# Point mutations in an antibody Fv against BPUM_0095

The target was the RNA-binding protein BPUM_0095 from Bacillus pumilus: MSYDKVSQAQSIIIGTKQTVKALKRDSVKEIVVAKDADPALTASVTKLAQEKGVDILVVDSMKKLGKACGIEVGAAAVAIML

The starting Fv was: VH: QVQLQESGPGLVKPSETLSLTCTVSGFSISDYTLHWVRQAPGKGLEWLGVIWPIGTPKYNTPFTSRLTISVDTSKNQFSLKLSSVTAADTAVYYCARNFDRVLDHWGQGTLVTVSS VL: EIVLTQSPDFQSVTPKEKVTITCRASQSVKILLHWYQQKPDQSPKLLIKHASTLESGIPSRFSGSGSGTDFTLTINSLEAEDAATYYCQQNYRAQQTFGQGTKLEIK

Folding the sequences together gives this model.
Amino acid sequence: MSYDKVSQAQSIIIGTKQTVKALKRDSVKEIVVAKDADPALTASVTKLAQEKGVDILVVDSMKKLGKACGIEVGAAAVAIML
Amino acid sequence: QVQLQESGPGLVKPSETLSLTCTVSGFSISDYTLHWVRQAPGKGLEWLGVIWPIGTPKYNTPFTSRLTISVDTSKNQFSLKLSSVTAADTAVYYCARNFDRVLDHWGQGTLVTVSS
Amino acid sequence: EIVLTQSPDFQSVTPKEKVTITCRASQSVKILLHWYQQKPDQSPKLLIKHASTLESGIPSRFSGSGSGTDFTLTINSLEAEDAATYYCQQNYRAQQTFGQGTKLEIK
């Protein structure tokens, strides 16, 4: 479900640093985080999303999330843009 | 098929704790953002709070001292506790799922009356 | 807190007519303004998401427009089953709010 939402999204931002930047600009519809990512790497993204009232979708695999984004590496967090 | 169903006592005495459970089917509560909303008789909708799959819940400001939202993933349920209730807390209580940054599915609601 | 003010509070309307309901936000919510329909003794039902996107299964006579602070819900040719209360909702911030509601009745 959530992997398809990423692969079918018109505009995404990949990575924790870039997702934080997008959240600060109030341009994010929702974020997707991988369960197998180190929580320390995603903590700032999830805290900021909660402060902004942005949906947090959870998926099970960084590798599958990266594939859904069309990249050959894993992704810990992805932003689906407005 | 996505469904949400509220349950709990329909009558609560003043000063006691209102306790409700939302049982969901067709999705895992660990994967979605979940909300409570209420509606006093003849009045508008009032947002109470939200809980994310990760992190701590957030409550509407007037309720921060009285409201607790929690999850039980093993039962696919999430709950609401509202302490120190008064007649002003008489309302229909709805649980709702947030998806695509909107409340896309709602429970049918349960009326809770606060009365002696 | 972002306050949403709807107009009108109440409107009595004739079938087949065009109906316009407005929602004004006290500060910009960009496009994060959504519309719900609630019929008597029923739960709210999502109509329009993100200001203008029609939810699946909602008749095309419903439409939404606006961004920032001023938003409009339009029913192009009112039908009898559209008698209901309509709410706007913002979730631009975690602290979410609803408008006070607009009740439509059929003449």
């Amino acid at each position: 479900m959530s992997y398809d939402k990423v692969s079918q999204a018109q505009s995404i931002i990949i990575g924790t640093k870039q997702t934080v930047k997008a959240l600060k600009r109030d341009s994010v519809k929702e974020i997707v985080v991988a369960k197998d990512a180190d929580p320390a790497l995603t903590a700032s993204v999830t805290k900021l999303a909660q402060e902004k009232g942005v949906d947090i979708l959870v998926v099970d695999s960084m590798k599958k999330l990266g594939k859904a984004c069309g990249i050959e590496v894993g992704a810990a967090a992805v932003a689906i843009m407005l | 098929q996505v469904q949400l169903q509220e349950s709990g006592p329909g009558l609560v005495k003043p000063s006691e704790t209102l306790s409700l459970t939302c049982t969901v089917s067709g999705f895992s509560i660990s994967d979605y953002t979940l909300h409570w909303v209420r509606q006093a008789p003849g009045k508008g909708l009032e947002w109470l709070g939200v809980i994310w799959p990760i992190g701590t819940p957030k409550y509407n400001t007037p309720f921060t001292s009285r409201l607790t939202i929690s999850v039980d993933t093993s039962k696919n349920q999430f709950s609401l506790k509202l302490s120190s209730v008064t007649a002003a807390d008489t309302a229909v209580y709805y649980c709702a799922r947030n998806f695509d940054r909107v409340l896309d599915h709602w429970g049918q609601g349960t009326l809770v009356t606060v009365s002696s | 807190e972002i306050v949403l003010t709807q107009s009108p509070d109440f409107q009595s309307v004739t079938p087949k007519e065009k109906v316009t309901i407005t929602c004004r936000a006290s500060q910009s919510v960009k496009i994060l303004l959504h519309w719900y329909q609630q019929k008597p003794d029923q739960s709210p039902k999502l109509l329009i998401k993100h200001a203008s996107t029609l939810e699946s299964g909602i008749p095309s006579r419903f439409s939404g427009s606006g961004s920032g602070t001023d938003f409009t819900l339009t029913i192009n040719s009112l039908e009898a089953e559209d008698a209901a209360t309509y709410y706007c909702q913002q979730n631009y911030r975690a602290q979410q709010t609803f408008g006070q509601g607009t009740k439509l009745e059929i003449k």

The site centred on target G53 to V58, a loop running into a strand. Around it lay target K5, Q50 and K52 on helices, K29 and E30 on another strand, and D26 in a loop. All structures and binding outcomes here came from computational prediction, not measurement.

Binder residues are labelled heavy or light, and numbering is sequential along each chain. Each candidate was compared with the reference, the best design up to that point.

## Heavy R101D

Heavy R101, in CDR-H3, hydrogen-bonded to the backbone of target V28 and K52, lay against K29 and V54, and reached D55 through its own backbone. With aspartate introduced, binding was predicted to weaken, and the starting design remained the reference. The candidate could not be placed reliably. A short acid presumably could not replace a long hydrogen-bond donor facing backbone carbonyls.

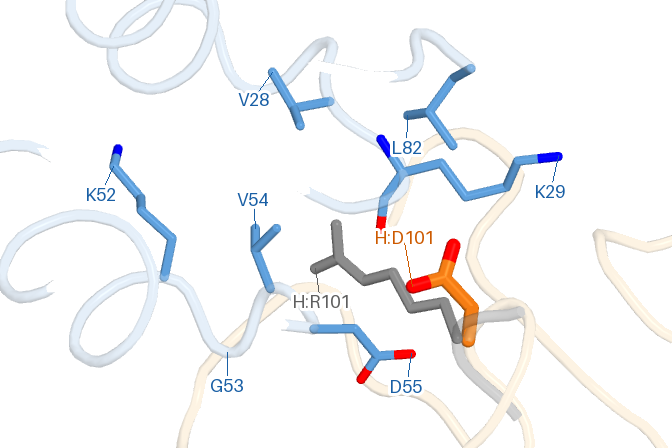
Heavy R101D laid onto the reference pose near target V28, K52 and D55, with the old side chain gray, the new one orange and target residues blue. The close-ups each come from a single predicted structure, whose polar contacts are dashed; only those that persist from model to model count as bonds in the text.

## Heavy R101L

Leucine replaced the same arginine, which spanned target V28 and K52. This variant was predicted to bind worse and was dropped. Its pose was uncertain, but a hydrophobic group beside target K29 and V54 seemed insufficient without arginine's polar tip.

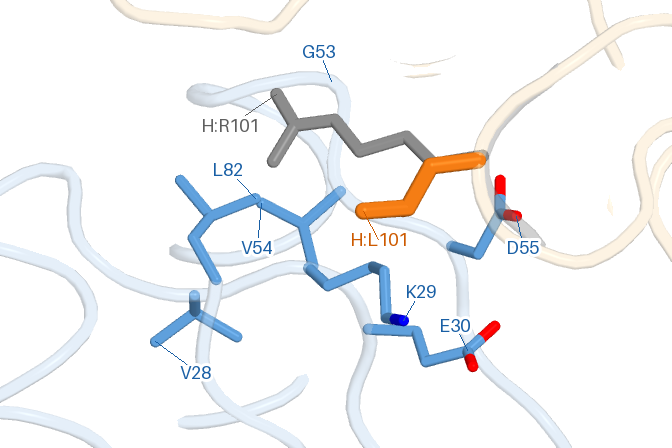
Heavy R101L superposed on the reference pose, with target V28, K29 and V54.

## Heavy T33R

Heavy T33, in CDR-H1, only grazed target D55 and I56. Carrying arginine there, the Fv was predicted to be a weaker binder than the reference, so threonine stayed. No dependable pose emerged, though arginine may have been too large to fit, even with an acid nearby.

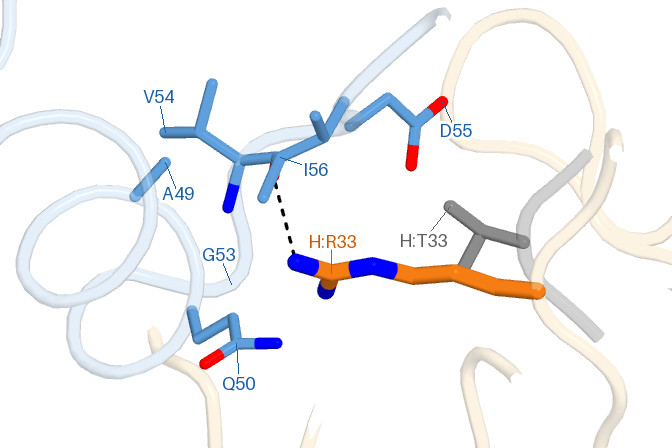
Heavy T33R beside target Q50, D55 and I56.

## Heavy R101I

Isoleucine put a branched hydrocarbon where heavy R101 had rested against target K29 and V54. Modelled binding weakened, and arginine was retained. The placement was unreliable, but isoleucine, like aspartate and leucine, had no side-chain donor for the target backbone, a plausible common cause.

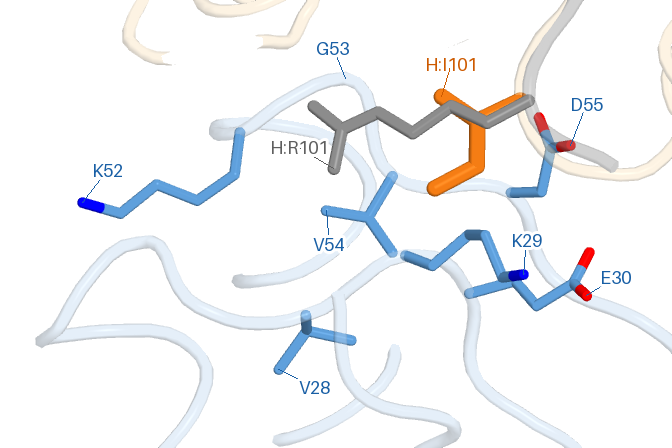
Heavy R101I laid onto the reference pose among target V28, K29, K52 and V54.

## Heavy N98G

Heavy N98, in CDR-H3, hydrogen-bonded to target D55. The glycine variant was predicted to bind worse and was set aside. It gave no trustworthy pose; removing the side chain may have cost that bond or loosened the loop.

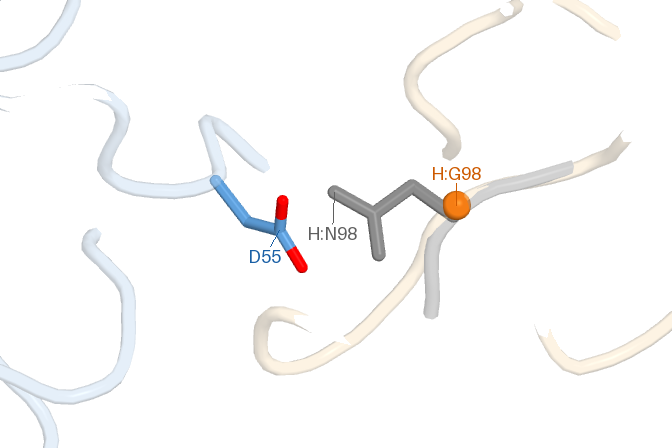
Heavy N98G superposed on the reference pose next to target D55.

## Heavy N98S

Serine offered a shorter polar group in place of the asparagine bonded to target D55. Carrying it, the Fv was predicted to be a far stronger binder and became the reference. Heavy S98 still bonded to target D55, and light R93 now leaned on target K52. Taken with the glycine result, this suggested that the bond mattered and that a compact hydroxyl made it with a better fit.

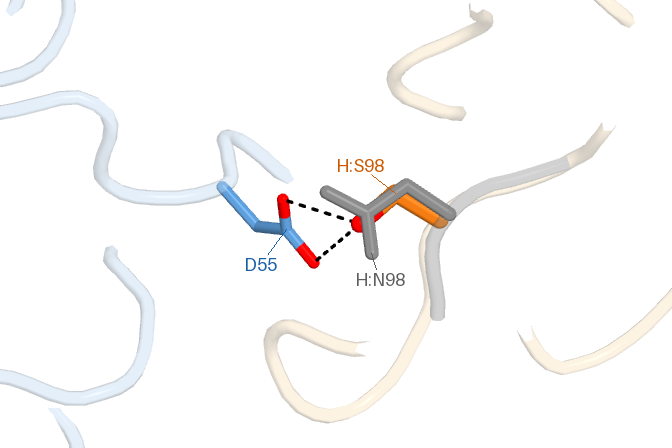
Heavy N98S and target D55.

## Heavy D31S

Heavy D31, in CDR-H1, made a salt bridge with target K35 and a backbone-to-backbone hydrogen bond with V58. With serine introduced, predicted binding improved, and the mutation joined heavy N98S in the reference.

Serine gave up the salt bridge, kept the backbone pairing and added a side-chain bond to the backbone of target V58. A backbone bond to target Q50 also shifted from heavy I54 to heavy T56. The extra hold on the strand was perhaps worth more than the ion pair.

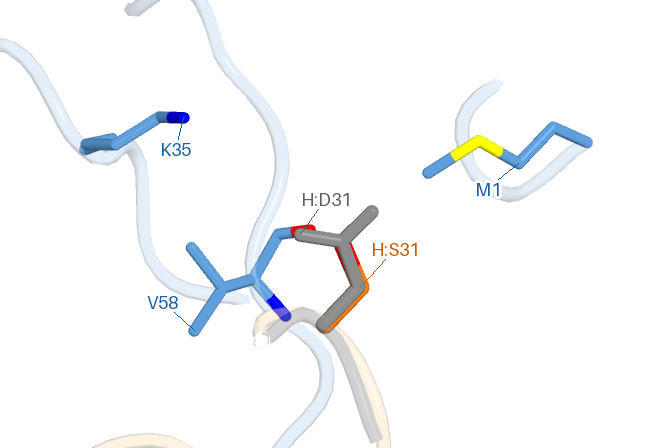
Heavy D31S with target K35 and V58.

## Light R93W

Light R93, in CDR-L3, formed a salt bridge with target D26 but sat near the like charge of K52. The tryptophan variant was predicted to bind about equally and was not kept. Its ring lay against target K52, and light A94 gained a backbone bond with target E51. These gains may have been offset by losing the salt bridge and the contact between light H50 and target K29.

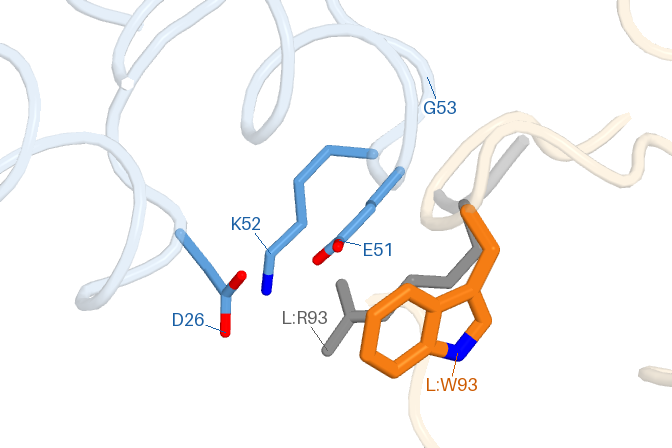
Light R93W near target D26, E51 and K52.

## Heavy P53N

Heavy P53, in CDR-H2, nestled against target I56 and V58. Carrying asparagine instead, the Fv was a far weaker binder in the prediction, so proline stayed. Asparagine made no lasting target contact, although heavy I54 picked up target I56. A polar amide probably suited this hydrophobic patch poorly, and proline may also have held the loop in shape.

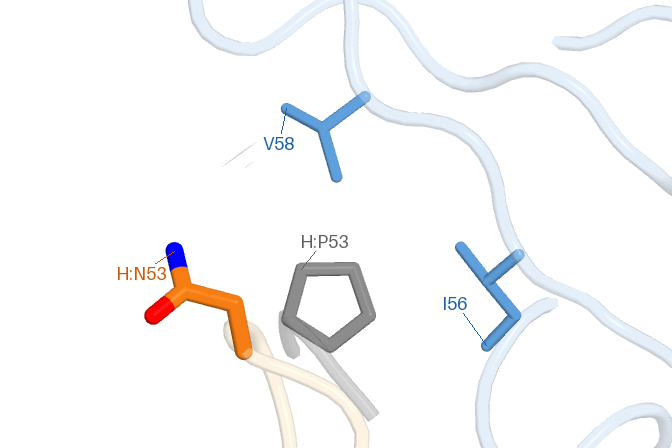
Heavy P53N beside target I56 and V58.

## Light R93K

Lysine preserved the charge of light R93, which paired with target D26 close to K52. Predicted binding stayed about the same, and the reference was unchanged. Lysine lost the salt bridge and merely brushed target K52. As with tryptophan, the implication was that this bridge added little on balance.

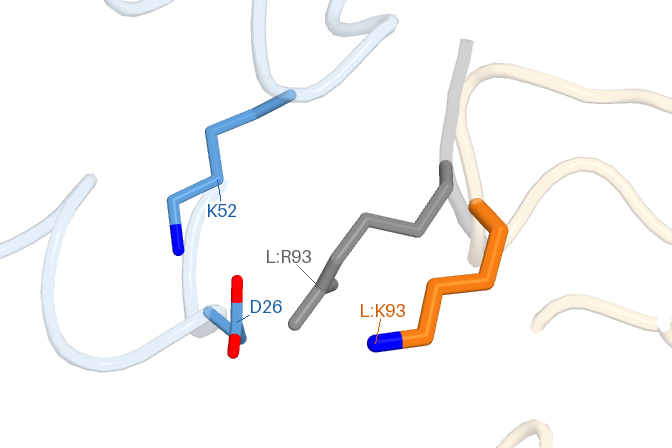
Light R93K with target D26 and K52.

## Heavy T33N

In the current reference, heavy T33 sat against target D55 and hydrogen-bonded to the backbone of I56. The asparagine variant was predicted to bind far worse and was dropped. Yet it kept both interactions and added a bond to target D55, so the contacts did not explain the result.

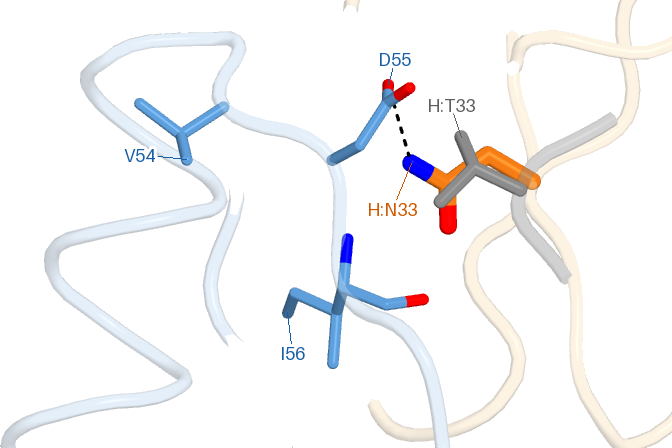
Heavy T33N alongside target V54, D55 and I56.

## Heavy T56H

Heavy T56, in CDR-H2, bonded to target Q50 through its backbone. Carrying histidine, the Fv was expected to bind much like the reference, which stood. Histidine scarcely reached target Q50, but the backbone of heavy G55 took over the bond. The loop apparently had several comparable ways to meet this helix.

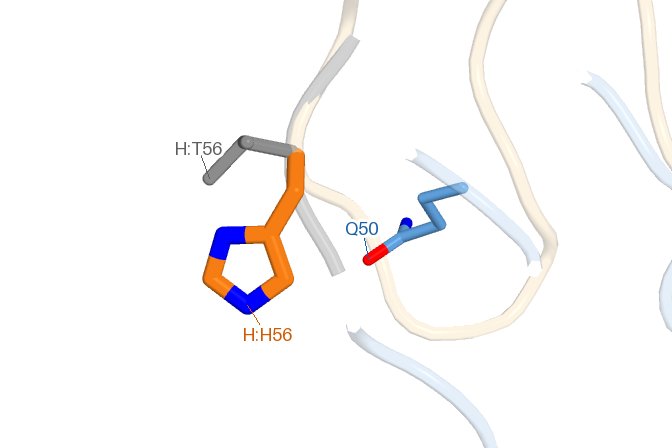
Heavy T56H and target Q50.

## Heavy D100S

Heavy D100, in CDR-H3, formed salt bridges with target K5 and K29. With serine introduced, computed binding improved, and this candidate became the reference.

Serine stayed against target K29, and its backbone bonded to E30 and D55. Heavy F99 gained contact with target E30, and heavy Y32 with target K5, although that lysine now lay near positively charged heavy R97. The aspartate had been close to target E30 in the starting design, so a small neutral residue may have let the loop settle nearer the target's acids.

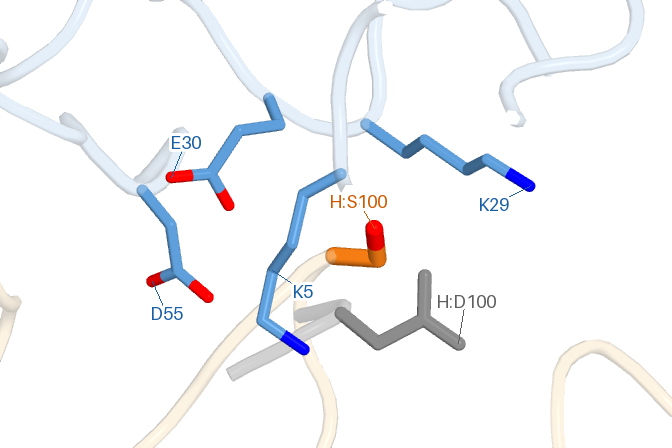
Heavy D100S among target K5, K29, E30 and D55.

## Heavy T33V

Valine swapped a methyl for the hydroxyl of heavy T33, which bonded to the backbone of target I56. The variant was predicted to bind far worse, and threonine was retained. Valine touched target D55 and I56 but lost the bond, while heavy Y32, W52 and I54 each shed some contact. Given the arginine and asparagine results, the position seemed to need threonine's shape and hydroxyl together.

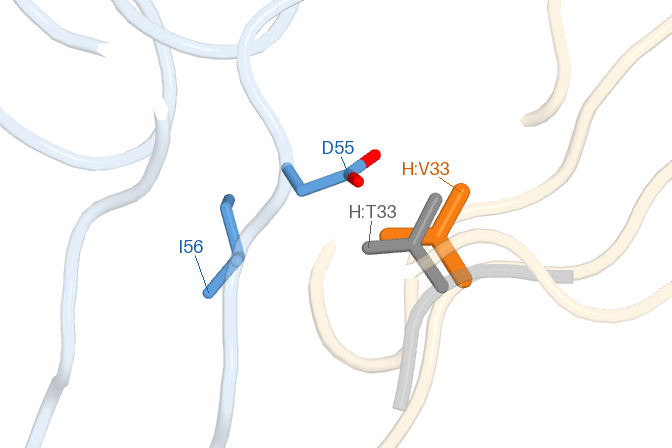
Heavy T33V next to target D55 and I56.

## Heavy Y32L

Heavy Y32, in CDR-H1, rested against target K5 and L57. Carrying leucine, the Fv was modelled as a far weaker binder, and the reference held. Leucine found no stable contact, and neighbouring heavy S31 lost its side-chain bond to target V58. The aromatic ring probably both reached the target and braced its own loop.

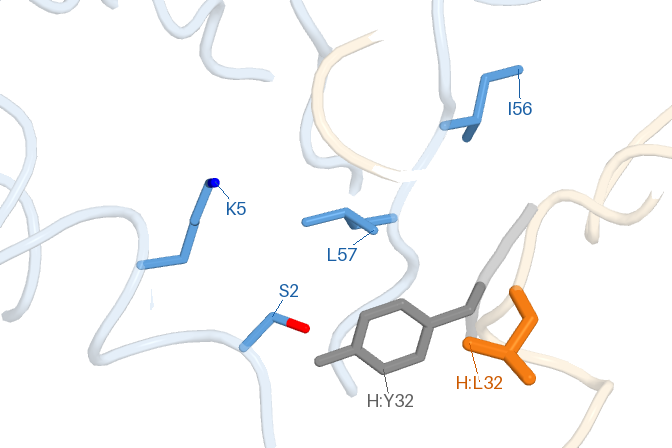
Heavy Y32L with target K5 and L57.

## What the target wants from a binder

The best design carried heavy D31S+N98S+D100S and was predicted to bind far better than the start, with a confidently modelled interface: VH: QVQLQESGPGLVKPSETLSLTCTVSGFSISSYTLHWVRQAPGKGLEWLGVIWPIGTPKYNTPFTSRLTISVDTSKNQFSLKLSSVTAADTAVYYCARSFSRVLDHWGQGTLVTVSS VL: EIVLTQSPDFQSVTPKEKVTITCRASQSVKILLHWYQQKPDQSPKLLIKHASTLESGIPSRFSGSGSGTDFTLTINSLEAEDAATYYCQQNYRAQQTFGQGTKLEIK

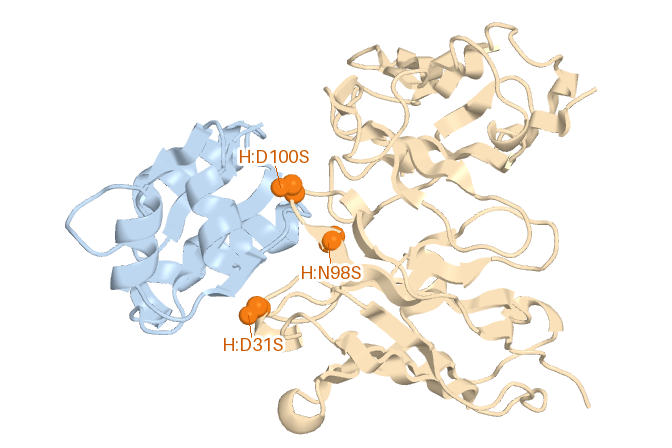
The final complex, with the target pale blue, the binder pale orange and the side chains of heavy D31S+N98S+D100S as orange spheres.

The predictions favored a heavy chain that gripped target D55 and the surrounding backbone. That meant arginine at heavy 101, threonine at heavy 33 and serine at heavy 98, the largest single gain. Serine was also preferred to aspartate at heavy 31 and 100, even at the cost of salt bridges. For packing, the predictions favored proline at heavy 53 against target I56 and V58, and tyrosine at heavy 32 against target K5 and L57. Heavy W52, I54 and F99 also lined the interface but were not varied.

Light 93 and heavy 56 tolerated the mutations tried. The changes to avoid, by these predictions, were acidic or aliphatic residues at heavy 101, glycine at heavy 98, larger or hydroxyl-free residues at heavy 33, and loss of the rings at heavy 32 and 53.